Client: My target is the heat shock protein HslJ from Atopomonas, possibly just one domain of it: MTFRPWLSLLITGALLAGCAQQPSAPSLAIGTEWKAESIDSLPLVDRSHLSFTLHEEGRAVGTAGCNRWFAPYTVEGDKLTLGPVGSTMMACSEALMEQEQRYLKALQGVTHWQLVNSDTLELKGSHTLRLVKAP

My starting minibinder is: SLREEMERLLRELRERVAEMSYDELADALREIARRAGIDDPRILRMLEEHLEKQRKVWEAMEARGGSPGMARDKLDVLADNVRYGFELNQ

Backbone model:
């Protein structure tokens, strides 16, 4: 009875799992304050301050020119959504109130985020917000 | 002054807000408004309507888990509304 030990089929095809390793995707940093420069490519009211910051525990906060706002958020990859927005109730000039409404509406319609570069963020959805890192 | 009393009470509330339910926080803010001398019925109604609108946002954030920092940030918004009501009542 002749049994030859089956010598090793050499697996020349090393399908190493490491070949598909991707660098880590960019992320939207917690604690970075972003200042809006435009809403749908339109300029802002002079000297107004519109901001956006993500905090831990799924909380987004900022200013909308006249009032402060906050909302729950979720981020998954390049997707971003905000829940119901809470804000203060101050009255300011008609121009600031109109801009604030546009900003908060744009935030509530956001579906995705994109870093255009290290200092420029776009929030995209039903509207587009372009923001820069606050100094 | 009434402003100084209001600010003191808001600071004290901030120190304990992390342990409060929304109902407890809203009641504390109503009491602070009363002690600050806010008595105009239109302003009081506006403050109440805003508290009710903010309940949904608060409940959504609580569903994600709370933290002391989140509770204090939420209070800061509501406290600014009480401050605004105070200025309107002047």
């Amino acid at each position: 009875m002749t049994f030859r030990p089956w010598l090793s089929l050499l697996i020349t095809g090393a399908l190493l799992a490491g070949c598909a390793q991707q660098p880590s995707a960019p992320s939207l940093a917690i604690g970075t304050e972003w200042k809006a420069e435009s809403i749908d490519s339109l300029p802002l009211v002079d000297r107004s301050h519109l901001s956006f910051t993500l905090h831990e525990e799924g909380r987004a906060v900022g200013t909308a020119g006249c009032n402060r706002w906050f909302a729950p958020y979720t981020v998954e990859g390049d997707k971003l959504t905000l829940g119901p927005v809470g804000s203060t109730m101050m009255a300011c000039s008609e121009a600031l109130m109109e801009q604030e409404q546009r900003y908060l509406k744009a935030l509530q319609g956001v579906t995705h985020w994109q870093l255009v570069n290290s200092d420029t963020l776009e929030l995209k959805g039903s509207h587009t917000l372009r923001l820069v890192k606050a100094p | 002054s009434l402003r100084e009393e209001m600010e003191r009470l808001l600071r004290e509330l901030r120190e304990r807000v992390a342990e409060m339910s929304y109902d407890e926080l809203a009641d504390a803010l109503r009491e602070i408004a009363r002690r600050a001398g806010i008595d105009d019925p239109r302003i009081l109604r506006m403050l109440e309507e805003h508290l009710e609108k903010q309940r949904k946002v608060w409940e959504a954030m609580e569903a994600r888990g709370g933290s002391p920092g989140m509770a204090r940030d939420k209070l800061d918004v509501l406290a600014d509304n009480v401050r605004y009501g105070f200025e309107l009542n002047q």

Where does it sit?

Consultant: Its third and fourth helices lie against target strands carrying Arg59, Phe70 and Pro72, and target loops carrying Glu57 and Pro84 through Met90. Every structure and outcome here comes from computational prediction, not from an assay.

Client: Binder Asp73 forms a salt bridge with target Arg59, while Tyr84 rests on target Met90 and hydrogen-bonds to the Ala91 backbone. True or false: Asp73Asn+Tyr84Leu weakens predicted binding.

Consultant: True, greatly. The mutant has no reliable pose. Losing the charge, the aromatic ring or both could be responsible.

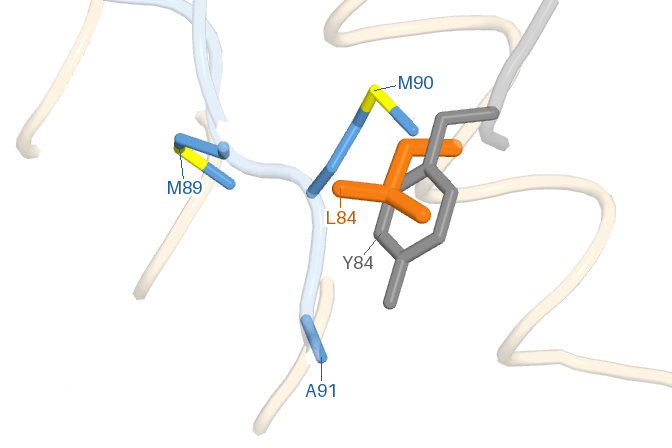
Tyr84Leu near target Met89, Met90 and Ala91, with the old side chain gray, the new one orange and target residues blue. Each close-up shows one of several predicted models, with close polar atoms joined by dashes; a bond that most other predictions lack is treated as absent in the text.

Client: Next is His50Met+Gln54Met+Val57Phe+Tyr84Trp. His50 hydrogen-bonds to the target's Ser87 backbone, Gln54 grazes that loop, Val57 meets target Phe70, Pro84 and Gly86, and Tyr84 meets target Met90. Is this predicted to be a poorer binder than the baseline?

Consultant: Yes, far poorer, with no dependable placement. The larger side chains may crowd the interface, but none can be singled out.

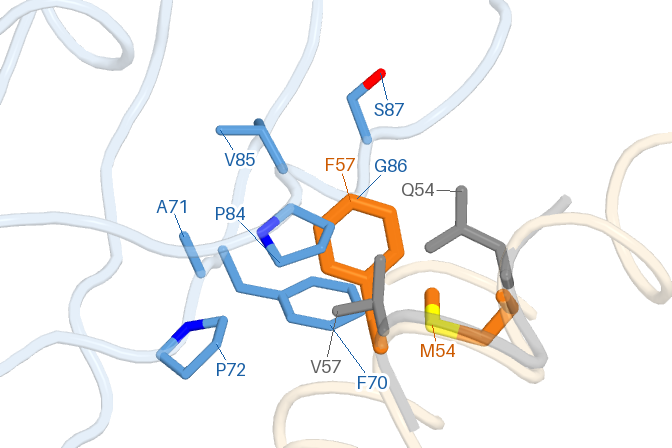
Val57Phe+Gln54Met overlaid on the baseline pose, near target Phe70, Pro84 and Ser87.

Client: Ser67 hydrogen-bonds to target Glu57, and Asp76's backbone to target Arg68. Should I expect Ser67Glu+Asp76Glu to leave binding intact, or change it?

Consultant: Expect a change for the worse. The pose is uncertain, though binder Glu67 might repel the like-charged target Glu57.

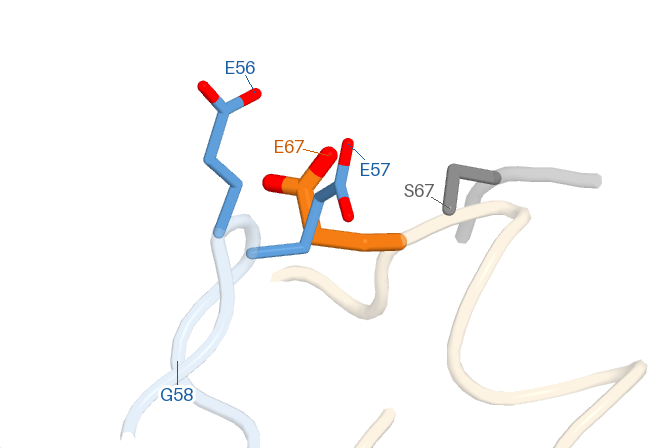
Ser67Glu overlaid on the baseline pose, beside target Glu56, Glu57 and Gly58.

Client: Arg11, in the first helix, has no lasting target contact, and Asp76 has that backbone bond to target Arg68. True or false: Arg11Glu+Asp76Asn weakens modelled binding.

Consultant: False, modelled binding strengthens, and this becomes the baseline. Glu11 also lacks a steady partner and Asn76 only brushes target Arg68, so the contacts don't explain the gain.

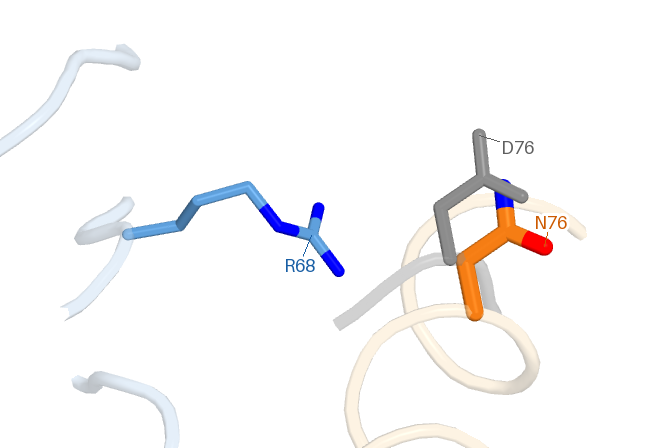
Asp76Asn beside target Arg68.

Client: Neither Lys74 nor Leu75, in the fourth helix, consistently touches the target. Is Lys74Gln+Leu75Ala predicted to bind more poorly?

Consultant: No, it is predicted to bind better, and both substitutions stay. Gln74 now lies against target Phe70, while target Met89 trades binder Met46, Leu47 and Tyr84 for Glu49. A neutral side chain may settle more easily beside that ring, though Ala75 could also contribute.

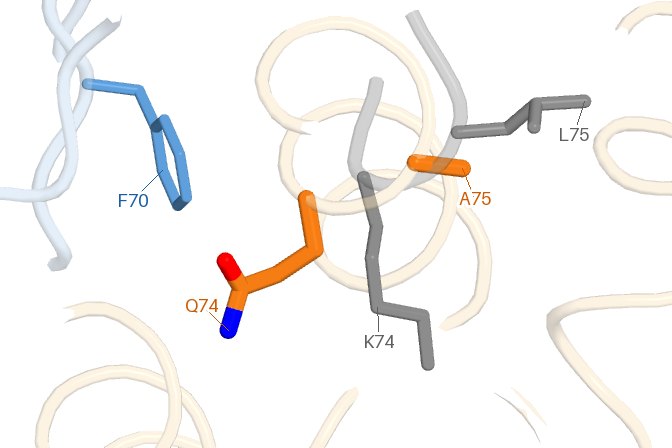
Lys74Gln+Leu75Ala near target Phe70.

Client: Val77 nestles against target Phe70, Ser87 and Thr88, and Asp80 pairs with target Arg68. Should I expect Val77Phe+Asp80Gln to change binding?

Consultant: Yes, the prediction is much worse. Phe77 reaches target Arg68 and Trp69 but leaves Ser87, Gln80 merely skims target Thr88, and some contacts with target Glu57 disappear. The bulky ring may shift the binder, but this pair can't separate that from the lost salt bridge.

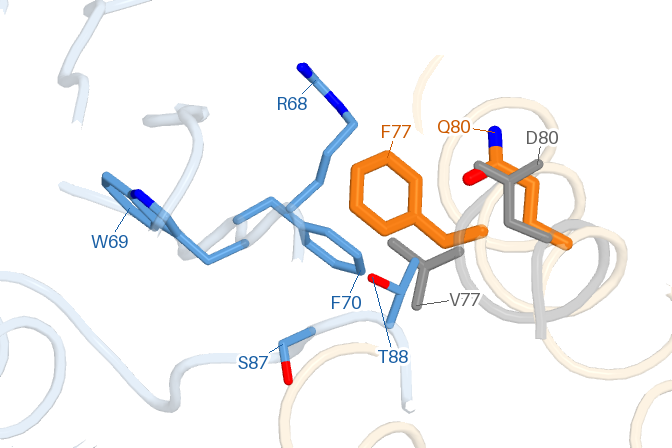
Val77Phe+Asp80Gln among target Arg68, Trp69, Phe70 and Thr88.

Client: His50, Asn81 and Tyr84 hydrogen-bond to the target backbone at Ser87, Met89 and Ala91, and Asp73 pairs with target Arg59. True or false: His50Ser+Asp73Asn+Asn81Gln+Tyr84Trp lowers predicted affinity.

Consultant: True, sharply, and no trustworthy pose emerges. Disturbing so many polar anchors together is a plausible cause.

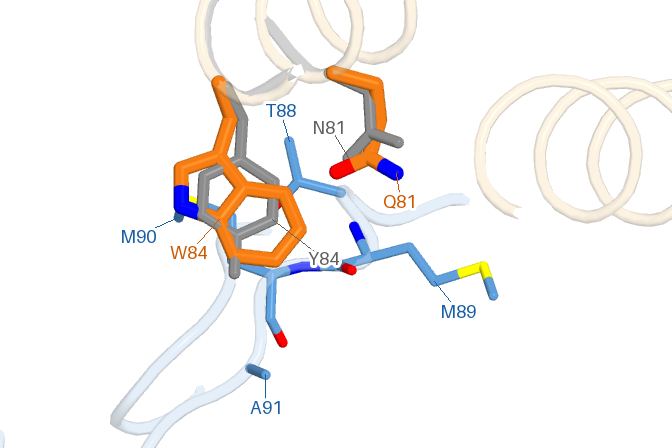
Asn81Gln+Tyr84Trp overlaid on the baseline pose, along target Thr88 through Ala91.

Client: Gln54 now hydrogen-bonds to the target's Ser87 backbone, and Tyr84 still covers target Met90. Is Gln54Asn+Tyr84Lys a poorer binder in the predictions?

Consultant: Yes, far poorer, and its position is unresolved. Asparagine may be too short for that bond, and charged lysine is probably a poor partner for methionine.

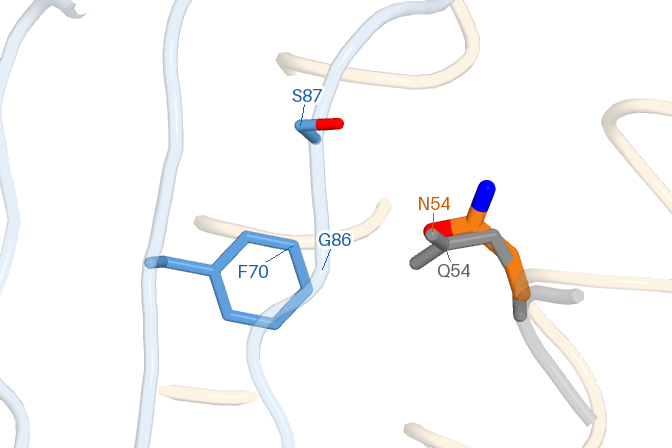
Gln54Asn near target Phe70, Gly86 and Ser87.

Client: Asp73 and Asp80 form salt bridges with target Arg59 and Arg68. Should I expect binding to stay intact with Asp73Ser+Asp80Asn?

Consultant: No, expect a large loss. There is no credible pose to inspect, but neither neutral replacement can form a salt bridge, suggesting that at least one bridge matters.

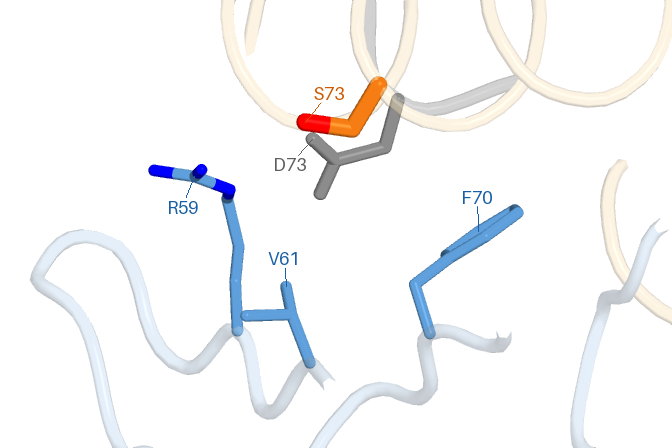
Asp73Ser overlaid on the baseline pose, near target Arg59, Val61 and Phe70.

Client: Gln54 bonds to target Ser87, while Gln74 and Val77 both touch target Phe70. True or false: Gln54Ser+Gln74Trp+Val77Tyr weakens computed binding.

Consultant: True, it is computed to be weaker. Ser54 loses its contact, Trp74 stays on target Phe70, and Tyr77 gains a hydrogen bond to the target's Trp69 backbone. Binder Gly69 lets go of target Glu57, as with Phe77, so a ring at 77 may displace the helix.

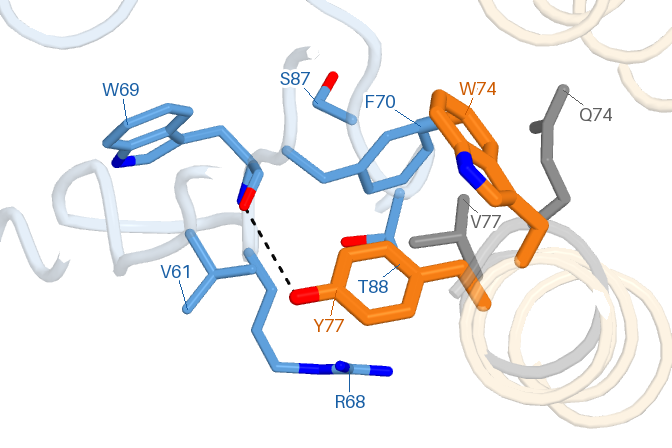
Gln74Trp+Val77Tyr among target Arg68, Trp69, Phe70 and Thr88.

Client: Glu49 touches target Met89, Gln74 touches target Phe70, and Asp80 pairs with target Arg68. Is Glu49Ile+Gln74Met+Asp80Gln expected to be a poorer binder?

Consultant: No, a better one by prediction, and it is the new baseline. Ile49 and Met74 keep the same nonpolar partners, which their greasier side chains probably suit. Gln80 lies against target Arg68 and Thr88, so that salt bridge is dispensable here. This points toward Phe77 as the trouble in Val77Phe+Asp80Gln.

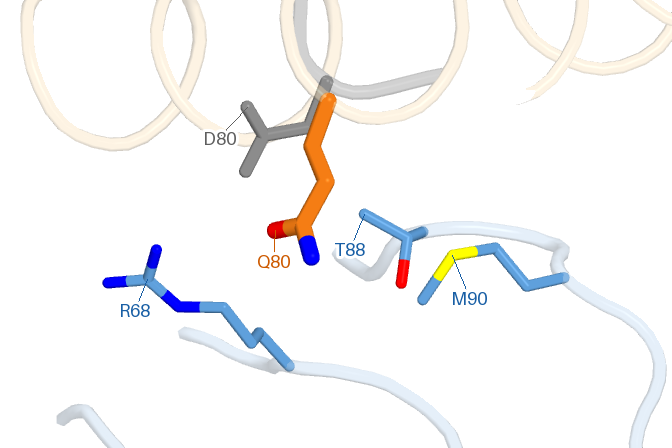
Asp80Gln near target Arg68, Thr88 and Met90.

Client: Ala60 meets target Pro84, Arg64 meets target Pro72, and Val77 sits against target Phe70. Should I expect Ala60Leu+Arg64Ala+Val77Gln to preserve binding or alter it?

Consultant: Expect it to worsen greatly, with no settled pose. Leucine may crowd one proline while alanine abandons the other, and polar glutamine may fit valine's place badly.

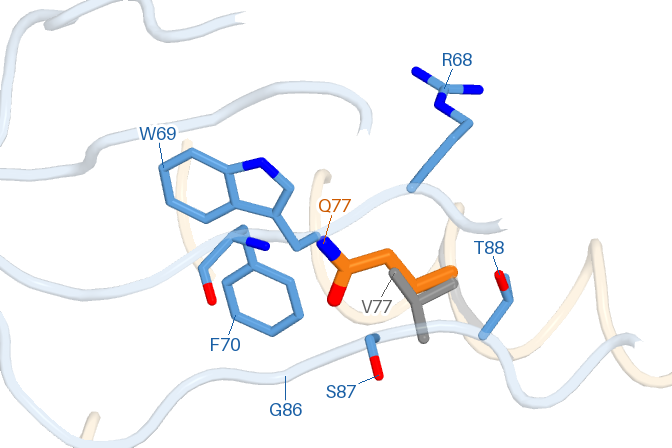
Val77Gln overlaid on the baseline pose, near target Phe70, Ser87 and Thr88.

Client: Val57 contacts target Phe70, Val85 and Gly86, and Asp73 bridges to target Arg59. True or false: Val57Ile+Asp73Asn reduces predicted binding.

Consultant: True, severely, and the binder cannot be placed reliably. Both substitutions look mild, yet every mutant so far that replaces Asp73 fares badly. Its charge is the likelier issue, though isoleucine's extra bulk may count.

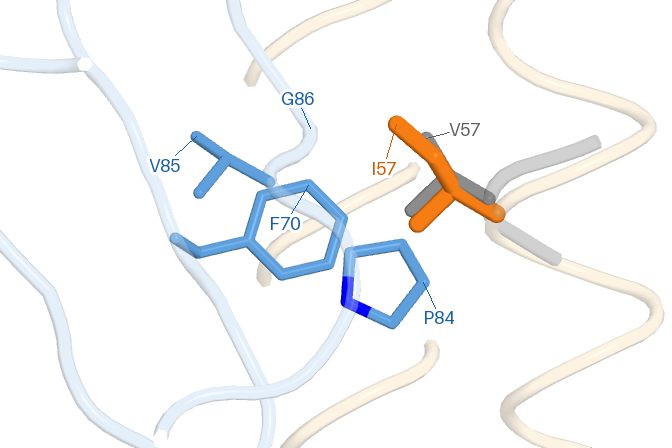
Val57Ile overlaid on the baseline pose, near target Phe70 and Pro84 through Gly86.

Client: Pro68 grazes target Glu57, Gly69's backbone bonds to it, and Met74 and Tyr84 rest on target Phe70 and Met90. Is Pro68Lys+Gly69Tyr+Met74Leu+Tyr84Met modelled as a poorer binder?

Consultant: Yes, much poorer, without a convincing pose. Replacing proline and glycine may reshape the start of the fourth helix, and binder position 84 again loses its ring.

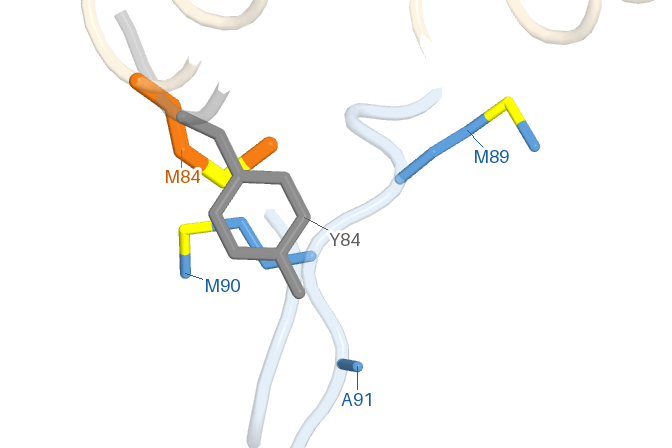
Tyr84Met beside target Met89, Met90 and Ala91.

Client: Arg64 leans on target Pro72, and Asn81 hydrogen-bonds to the target's Met89 backbone. Should I expect Arg64Ser+Asn81Val to leave binding intact?

Consultant: No, predicted binding falls steeply. Ser64 has no steady contact, Val81 touches target Thr88 instead, and His50 loses its bond to target Ser87. Valine's side chain cannot hydrogen-bond, which probably loosens the hold on this loop.

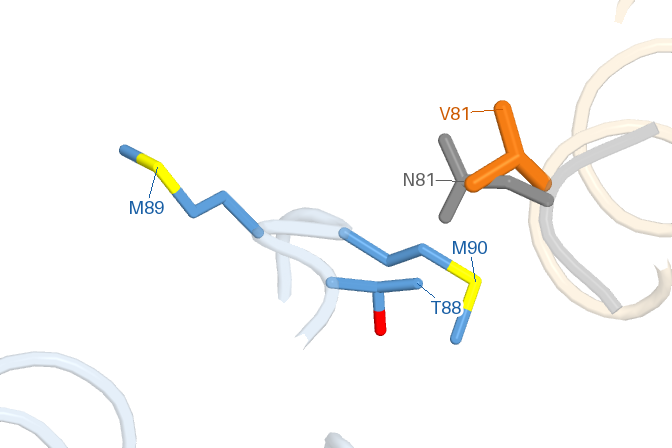
Asn81Val beside target Thr88, Met89 and Met90.

Client: Ala60 touches target Pro84, Gly69 bonds to target Glu57, and Met70 and Val77 both contact target Phe70. True or false: Ala60Gly+Gly69Pro+Met70Lys+Val77Tyr weakens expected binding.

Consultant: True, by a wide margin, and the pose is too doubtful to read. Another ring at 77, a positive charge near target Arg59 or altered backbone flexibility could each hurt.

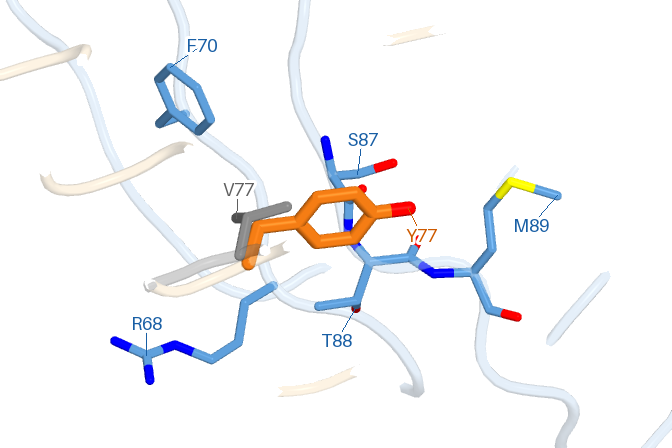
Val77Tyr overlaid on the baseline pose, near target Arg68, Phe70 and Thr88.

Client: His50 and Asn81 bond to the target backbone at Ser87 and Met89. Is His50Trp+Asn81His predicted to bind more poorly than the baseline?

Consultant: Yes, far more poorly. Trp50 keeps histidine's contacts, while His81 still touches target Met89 but loses the hydrogen bond. That suggests Asn81's geometry matters, although tryptophan's bulk isn't ruled out.

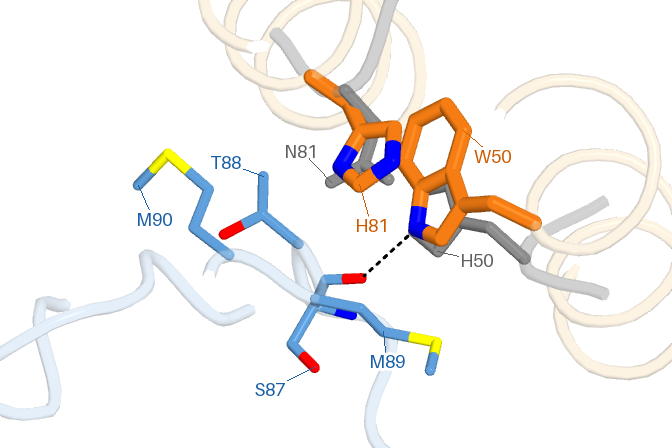
His50Trp+Asn81His along target Ser87 through Met90.

Client: Gln54 bonds to target Ser87, Met61 touches target Phe70, Met70 spans target Arg59, Phe70 and Pro72, and Tyr84 engages target Met90 and Ala91. Should I expect Gln54His+Met61Ile+Met70Leu+Tyr84Phe to change binding?

Consultant: Expect a change for the better, and all four stay. His54 keeps the backbone bond, although His50 loses its own. Leu70 retains its partners, and Ile61 adds target Pro72 and Pro84. Phe84 covers target Met90 without the Ala91 bond, so the hydroxyl seems unnecessary. Snugger nonpolar packing may explain the gain, but no substitution is isolated.

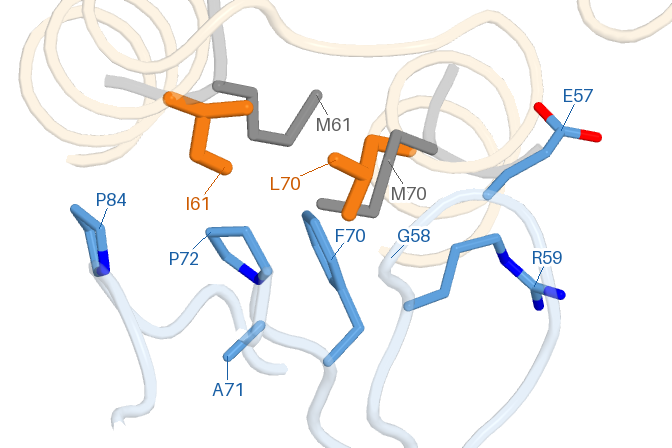
Met61Ile+Met70Leu near target Arg59, Phe70, Pro72 and Pro84.

Client: Which design is best overall?

Consultant: That one, predicted to bind far better than the start. It carries Arg11Glu+Glu49Ile+Gln54His+Met61Ile+Met70Leu+Lys74Met+Leu75Ala+Asp76Asn+Asp80Gln+Tyr84Phe, and its sequence is: SLREEMERLLEELRERVAEMSYDELADALREIARRAGIDDPRILRMLEIHLEKHRKVWEAIEARGGSPGLARDMANVLAQNVRFGFELNQ

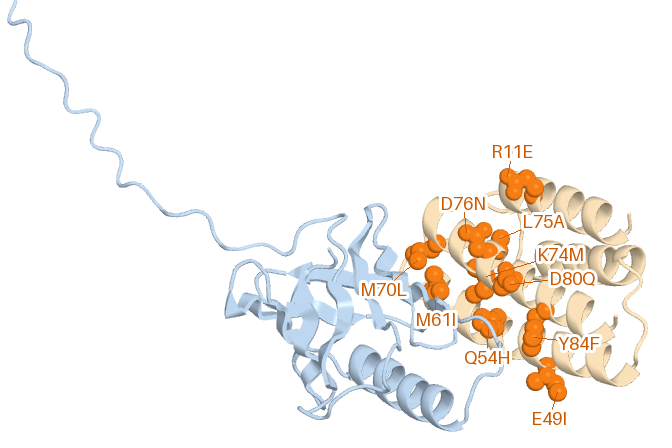
The whole final complex, with the target pale blue, the binder pale orange and side chains that differ from the start as orange spheres.

Client: So what does this target want from a binder?

Consultant: The predictions favor nonpolar cover over target Phe70, Pro72 and Pro84, supplied by binder Val57, Ala60, Ile61, Leu70, Met74 and Val77. They also favor phenylalanine or tyrosine at binder position 84 against target Met90, and His50 against target Met89.

Around that packing, they favor a few precise polar contacts: Asp73 paired with target Arg59, Asn81 bonded to the target's Met89 backbone, histidine or glutamine at 54 reaching the target's Ser87 backbone, and small Ser67 and Gly69 beside target Glu57. Binder positions 76 and 80 can be neutral amides.

They disfavor enlarging Val57 or Val77, neutralizing Asp73, replacing Asn81, placing an acid at 67, or putting leucine, methionine, lysine or tryptophan at 84. Because the substitutions all come in groups, each of these preferences is an inference.